# Side-chain requirements for an antibody Fv against a Snodgrassella cytoplasmic protein

A protein surface that mixes charged and nonpolar side chains poses a chemical problem: a binder must cover the nonpolar atoms while compensating any polar group that it strips of water. Here that problem arose for an antibody Fv directed at a cytoplasmic protein from Snodgrassella, possibly represented by a single domain.

Target sequence: MKYYFNYTNEQVYAFESAELAEKWVEENPDLNISLRELTEDEKDRHLHPEKYLPDAEKLALKRSGTFNLSRCQFLTMTELDLGKDKDALMAVVTENYQGKTLVKLRNYIRESQVFSLDNDELWQFLTVTLNVEPDKLFSMWEEAKSNY

Starting Fv: VH: DVQLQESGPSLVKPSQTLSLTCSVTGDGINFLFWSWIRKFPGNRLEYMGYVSYSGRTYYNPSLKSRISITRDTSKNQYYLDLNSVTTEDTATYYCANGALDYWGQGTLVTVSA VL: DIVLTQSPATLSVTPGNSVSLSCRASQSVSKSLHWYQQKSHESPRLLIKYATQSVSGIPSRFSGSGSGTDFTLSINSVETEDFGMYFCQQLYTRLLTFGGGTKLEIK

Folding the sequences together gives this model.
């Protein structure tokens, strides 16, 4: 697959060969297109736009793309990797949160059967309250999914 | 950035072949179509034809079998040959990309006995 | 061949005034029409693509309108640097053709 930049409309076109691109232009003469093959860097940016997002957007995308854990997987992870069983987690929640956030987070940890890094209360709890670095948290999550 | 430059003789005798070269640098080396245009005394512009990267050609019917446009992609050069010239072929010759949004500087070719 | 007829052949204008240049095609070319400026001893410069589209680096005082057979290039408040030849060019067919030009000159 070959990728071309059209200077006329600033769009990227894809063709299986240069000859097919040329035939397409000849068959559409009212387009009389000025095509140039993309450089390798331009092709990478076109095919993998996520690599070039701002850091905040990259983090949000990674959070939303991460597998959910079962309750067993989550609690096993927090006990083995953070040294906190369910009662210890609940003590931290009770000591550090109040009002609506306390109720939501307490009931989520106590009752949820599925745990997601895309849940903002859980994310804040793990990364801010328990002070787990995001990269380490993703690694722990992946290990728990695979092994617990 | 695209840069085009025409080169060749400025004087050609009648019945000879006019031969010009277009040298391309910058982002333009991967364009798919290359055109030749000429401007006569009196400001009339005439599209002469194109060659594609793969060697496909199109020629203005008014030039018929007198014209040949070829290319050497290893040198990033595109060539115009116009056979059997007369004084009516005196013009400024330009190379351009296919959409004619990038033009060379032009070269004046005089056909004189 | 598609014939492009430009009018007027010569347009004399005092700098600061606005002008319109006309291009008429012998048959419909849809929006497939470019406008070029050519000053003495220079190559043509693309001003407007596809009848109405702006070109990067071209002053905003240049604008184009039309479709089909009737096209107009407008210059709002002509500057002394704008004097020269103006050509329309159709790209509806593989045989590209140009208008005869309009010379814009100082009054």

All structures and binding effects reported here were predicted rather than measured. Binder residues carry the prefix H: (heavy) or L: (light) and are numbered sequentially along each chain; unprefixed residues belong to the target. Each round modified the best design so far, the incumbent, and was judged against it.

## The heavy-chain loops and CDR-L3

In round 1, H:Y50N + L:R94D seemed unfavorable to predicted binding and was discarded. The pair removed an aromatic ring from CDR-H2 and reversed a charge in CDR-L3. Neither the starting Fv nor the variant could be placed reliably on the target, so contacts offered no explanation.

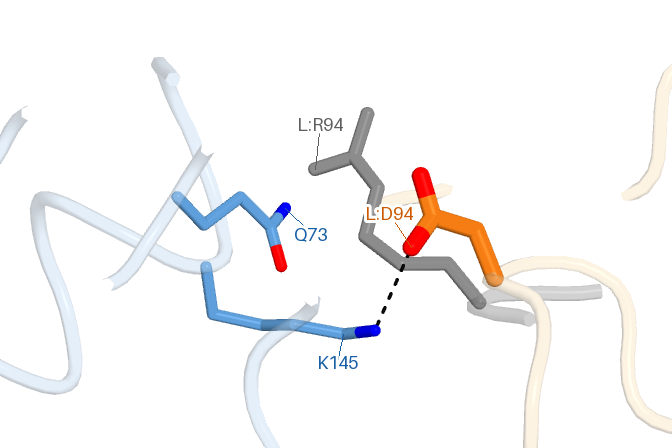
L:R94D with target Gln73 and Lys145, the old binder overlaid on the new pose; close-ups show old side chains in gray, new ones in orange and target residues in blue. Throughout, dashed lines are the polar contacts of just the one model drawn; the description keeps to bonds found in a majority of the models.

Given H:F33Y + H:D101L + L:Y92K, the round 2 variant was expected to surpass the incumbent in binding, and replaced it. A defined pose emerged. In CDR-H1, H:Tyr33 lay against Glu22, Val25 and Ile33 and hydrogen-bonded to the Glu22 backbone. In CDR-H3, H:Leu101 offered Tyr7 a nonpolar surface in place of a carboxylate, while L:Lys92 in CDR-L3 formed a salt bridge with Asp30. Each pairing was chemically plausible, but none could be credited individually.

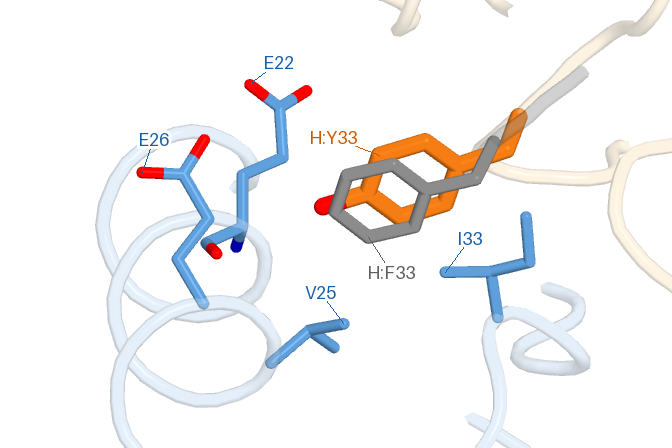
H:F33Y with target Glu22, Val25, Glu26 and Ile33.

## The light-chain framework and CDR-H1

With L:K49D in round 3, the Fv was expected to bind less tightly. The framework lysine had only grazed Tyr7, and the variant lacked a reliable pose. An added carboxylate may have been repelled by this acidic region of the target. Lysine was retained.

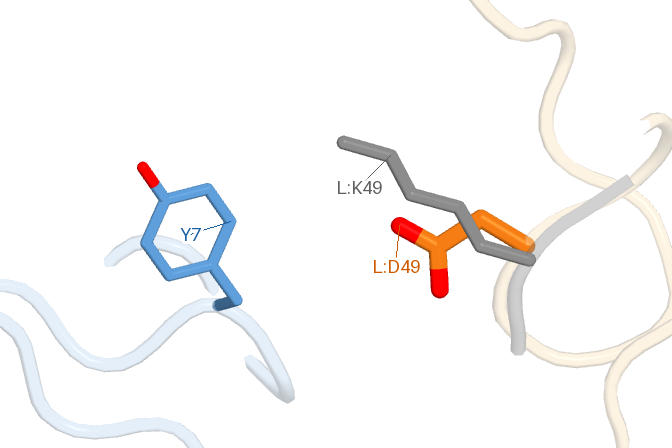
L:K49D with target Tyr7, the variant overlaid on the earlier pose.

In round 4, H:D27I appeared strongly unfavorable to predicted binding and was set aside. H:Asp27 in CDR-H1 had made no persistent contact, yet exchanging its charge for a branched hydrocarbon left the pose uncertain. The contacts did not explain so large a penalty.

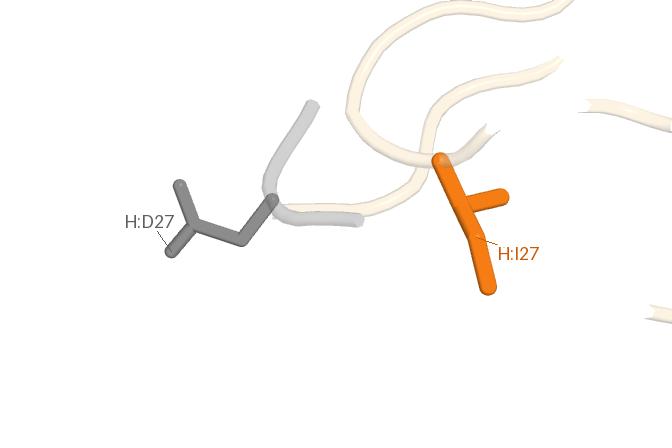
H:D27I overlaid on the earlier pose, with no target residue close enough to draw.

Given H:I29K, the round 5 variant was expected to bind better than the incumbent, and succeeded it. H:Ile29 in CDR-H1 had rested against Arg36, whereas the lysine found no steady partner, and H:Tyr33 lost its hydrogen bond to the Glu22 backbone. These losses could not account for the gain, although longer-range attraction to the acidic surface was a possibility.

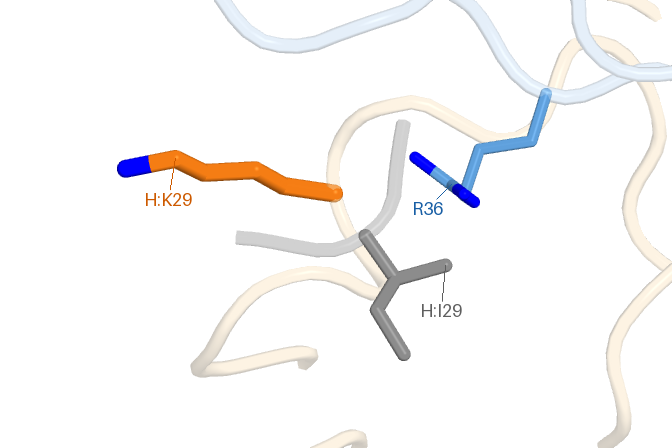
H:I29K with target Arg36.

## The heavy-chain face around Tyr7 and Glu22

With H:F31L + H:Y50R + H:Y102F in round 6, binding was expected to be much weaker, and the incumbent stood. H:Phe31 had packed against Tyr7 and Arg36, H:Tyr50 had met Ile33, and H:Tyr102 had brushed Tyr7. With an aromatic residue altered in each heavy-chain loop, no dependable pose remained. Lost ring packing was a plausible cause, but could not be assigned to one position.

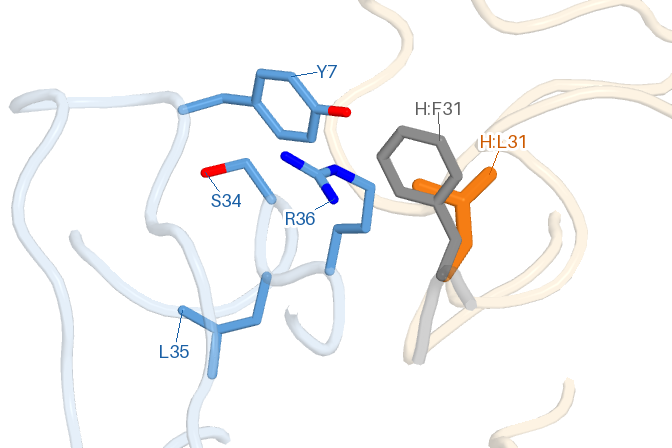
H:F31L with target Tyr7, Ser34, Leu35 and Arg36.

In round 7, the CDR-H2 pair H:S52Y + H:Y53G seemed highly detrimental to modelled binding and was rejected. H:Tyr52 still touched Glu22 but lacked the serine's hydrogen bond. H:Gly53 bonded to Glu22 through its backbone but gave up the packing against Ala18. H:Tyr33 lost contact with Glu22, Val25 and Ile33, suggesting that the relocated bulk disturbed neighboring packing. New interactions, including a hydrogen bond from H:Asn97 to Ser34 and a salt bridge from L:Lys49 to Glu10, did not compensate.

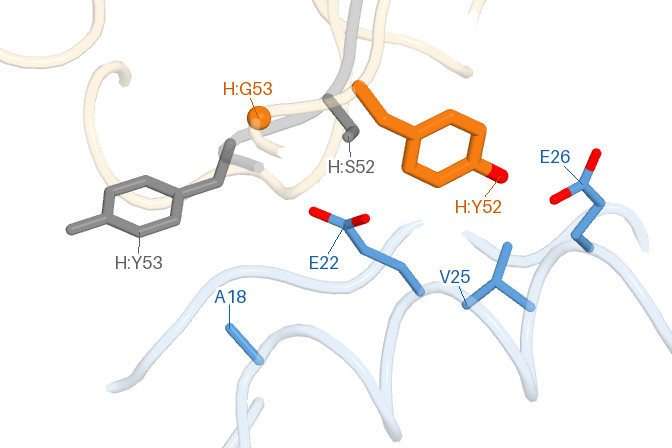
H:S52Y + H:Y53G with target Ala18, Glu22, Val25 and Glu26.

Given H:S52P alone, the round 8 variant was expected to fall far short of the incumbent in binding. Serine had packed against Glu22 and hydrogen-bonded to it; proline yielded no trustworthy pose. Proline lacks a hydrogen-bond donor and constrains the backbone. Together with round 7, this suggested that the position suited a small donor, and serine stayed.

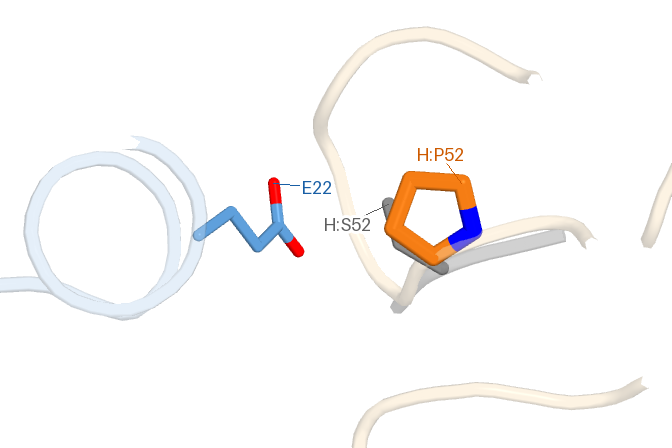
H:S52P with target Glu22.

With H:L32H + H:R56V + H:A99H in round 9, the Fv was expected to bind far less tightly, and the set was dropped. H:Leu32 had nestled among Tyr4, Ala18, Glu22 and Leu35, pairing its backbone with that of Leu35. H:Arg56 had formed salt bridges with Glu22 and Glu26, and H:Ala99 had fitted against Ile33 and Ser34. The variant could not be placed with confidence. Polar rings at the packed positions, loss of the positive charge, or both could have been responsible.

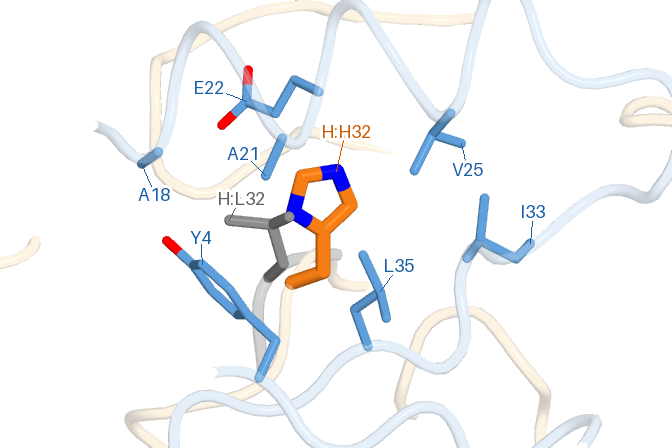
H:L32H overlaid on the earlier pose, with target Tyr4, Ala18, Ala21, Glu22, Val25, Ile33 and Leu35.

## The target loops bearing Thr8 and Arg36

In round 10, L:Y50L appeared unfavorable to predicted binding and was not kept. The CDR-L2 tyrosine had contacted Tyr7 and Thr8 and hydrogen-bonded to the latter. Leucine, lacking both ring and hydroxyl, touched Thr8 and Asn32. Across the interface, H:Tyr33 and H:Ala99 lost their packing against Ile33. This redistribution may have outweighed the gains, which included hydrogen bonds from H:Tyr33 and H:Asn97.

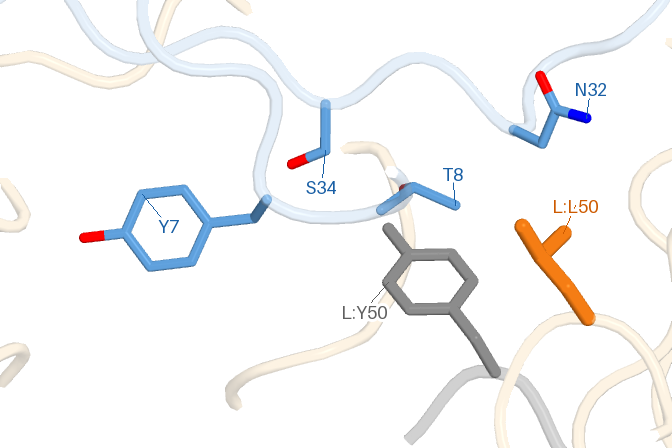
L:Y50L with target Tyr7, Thr8, Asn32 and Ser34.

Given H:D27I again in round 11, the variant was expected to outperform the incumbent in binding, and was carried forward. Aspartate had only skimmed Arg36 and Thr39, whereas isoleucine packed against Arg36, plausibly along its aliphatic stem. H:Asn30 and H:Tyr33 gained hydrogen bonds to the backbones of Glu37 and Glu22, respectively, and L:Lys49 paired with Glu10. Only H:I29K distinguished this background from that of round 4, so the effect of the substitution evidently depended on its neighbor.

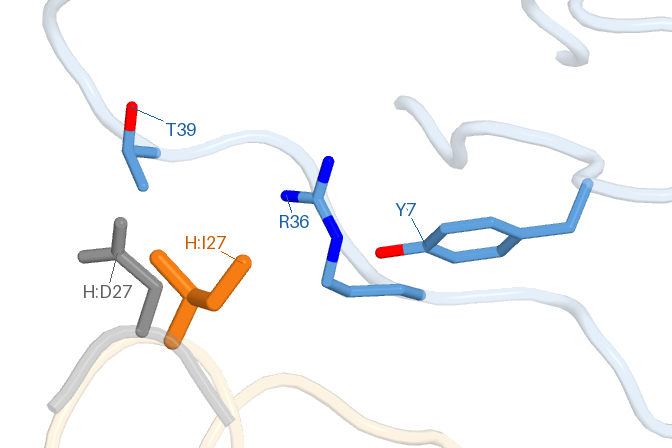
H:D27I with target Tyr7, Arg36 and Thr39.

## The aromatic contacts and light-chain loops

With H:Y53A in round 12, the Fv was expected to bind about as tightly, leaving the incumbent in place. Alanine lost the contact with Ala18 but preserved the backbone hydrogen bond to Glu22, which needs no ring. Also lost, at little apparent cost, were the H:Tyr33 hydrogen bond and the packing of H:Phe31 against Tyr7 and H:Arg56 against Glu22.

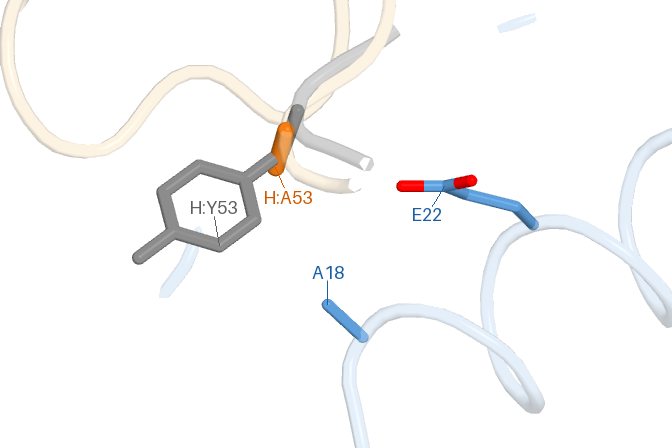
H:Y53A with target Ala18 and Glu22.

In round 13, H:Y33F + L:Y50S seemed inconsequential for predicted binding and was not adopted. Without the hydroxyl, H:Phe33 made no hydrogen bond to Glu22, but still packed against it and Val25, exchanging Ile33 for Glu26. L:Ser50 merely grazed Thr8, giving up the tyrosine's packing and its bonds to Thr8 and Ser34. Salt bridges from H:Arg56 to Glu22 and L:Lys49 to Glu10 disappeared, while H:Tyr50 gained a hydrogen bond to Glu26. The contacts did not readily explain why these losses were tolerated.

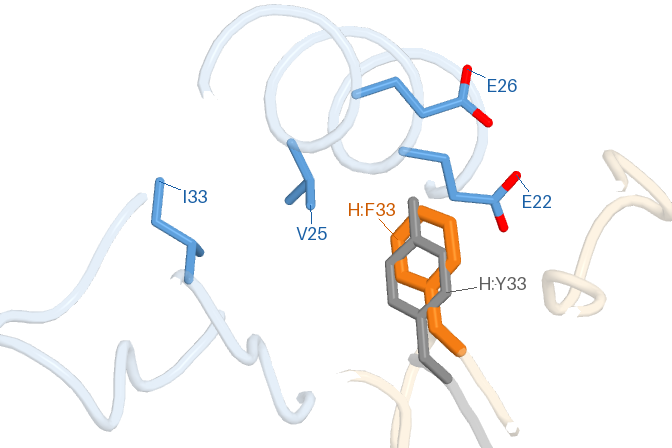
H:Y33F with target Glu22, Val25, Glu26 and Ile33.

Given H:Y53K + L:L33F + L:T52S, the round 14 variant was expected roughly to equal the incumbent in binding, and did not displace it. Like tyrosine, the long lysine reached Ala18 and kept its backbone bond to Glu22. The light-chain positions, in CDR-L1 and CDR-L2, had no lasting target contact before or after. H:Phe31 again lost its packing against Tyr7.

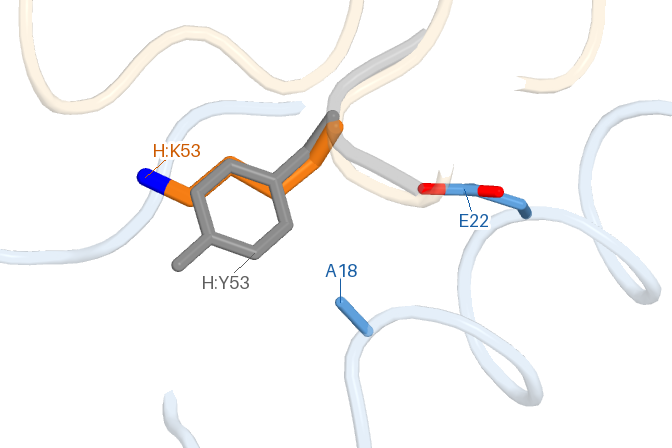
H:Y53K with target Ala18 and Glu22.

With H:F31I in round 15, the Fv was expected to bind much less tightly, so phenylalanine remained. Isoleucine kept the contact with Arg36 but not Tyr7. L:Tyr50 also lost Tyr7, and H:Arg56 lost its salt bridge to Glu22. Because H:Phe31 had parted from Tyr7 without penalty in rounds 12 and 14, the cost probably reflected a wider disturbance from replacing a flat ring with a β-branched side chain.

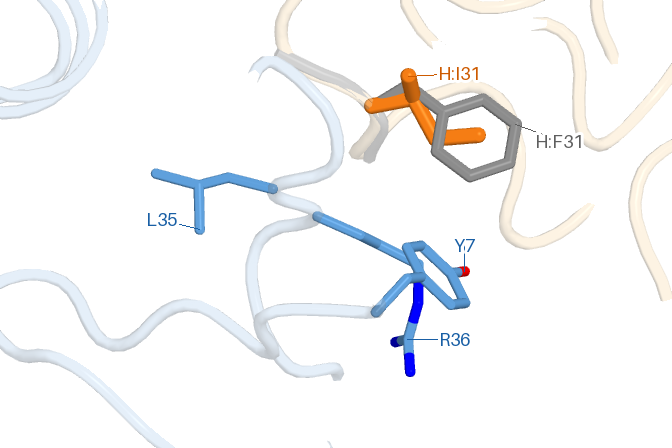
H:F31I with target Tyr7, Leu35 and Arg36.

In round 16, H:Y53K + L:L33F + L:T93S appeared neutral for modelled binding, and the incumbent was retained. H:Lys53 kept the backbone bond to Glu22 but this time missed Ala18, and H:Phe31 lost Tyr7. Neither light-chain position, including the one in CDR-L3, engaged the target steadily in either form. The H:Tyr53 ring again looked replaceable.

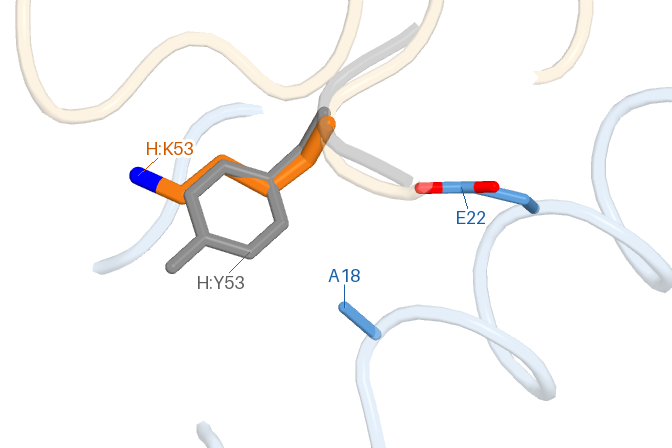
H:Y53K with target Ala18 and Glu22.

Given L:L33F + L:T52S, the round 17 variant was expected to surpass the incumbent in binding, and was adopted. Neither position contacted the target consistently before or after, and the hydrogen bonds from H:Tyr33 to Glu22 and L:Tyr50 to Thr8 were lost. Contacts therefore left the gain unexplained; altered packing within the Fv was conceivable. Comparison with round 14 suggested that H:Y53K had offset the pair's benefit.

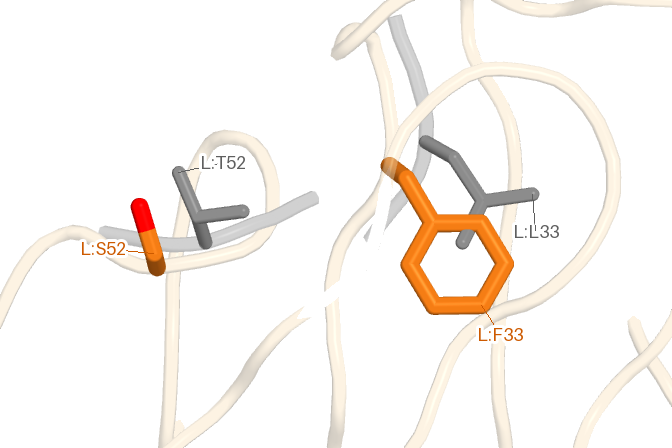
L:L33F + L:T52S, with no target residue close enough to draw.

## The assembled interface

The round 17 design was the best overall, carrying H:D27I + H:I29K + H:F33Y + H:D101L + L:L33F + L:T52S + L:Y92K. It was predicted to bind far better than the starting Fv, although confidence in its interface was moderate.

Final Fv: VH: DVQLQESGPSLVKPSQTLSLTCSVTGIGKNFLYWSWIRKFPGNRLEYMGYVSYSGRTYYNPSLKSRISITRDTSKNQYYLDLNSVTTEDTATYYCANGALLYWGQGTLVTVSA VL: DIVLTQSPATLSVTPGNSVSLSCRASQSVSKSFHWYQQKSHESPRLLIKYASQSVSGIPSRFSGSGSGTDFTLSINSVETEDFGMYFCQQLKTRLLTFGGGTKLEIK

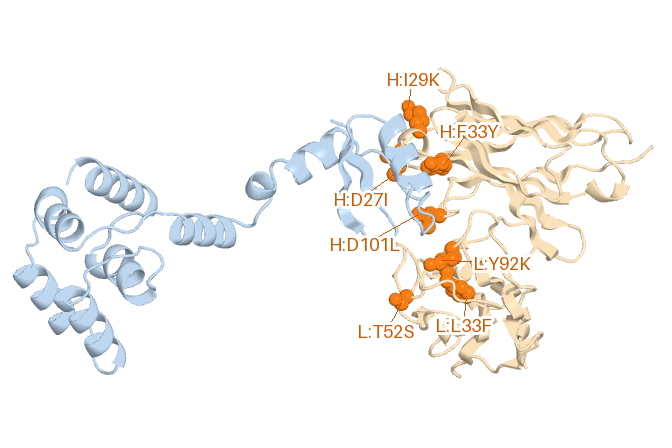
The final complex, with the target in pale blue, the binder in pale orange and side chains differing from the start as orange spheres.

The predictions favored nonpolar packing by CDR-H1: an aromatic ring at H:31 against Tyr7 and Arg36, leucine at H:32 near Tyr4 and Leu35, and an aromatic at H:33 against Glu22 and Val25. Isoleucine at H:27 was favored only once H:Lys29 was present. H:Tyr50, the small H:Ala99, H:Leu101 and L:Tyr50 extended the packing over Ile33 and Tyr7.

Around this patch, the models favored a small hydrogen-bond donor at H:52 and positive charges opposite target carboxylates: H:Arg56 at Glu22 and Glu26, L:Lys49 at Glu10, and L:Lys92 at Asp30. Several of these preferences rested on grouped substitutions, as did the apparently indirect benefit of L:Phe33 with L:Ser52. Position H:53 was comparatively tolerant. The predictions argued against aliphatic replacements at H:31, proline or probably bulk at H:52, aspartate at L:49 and leucine at L:50.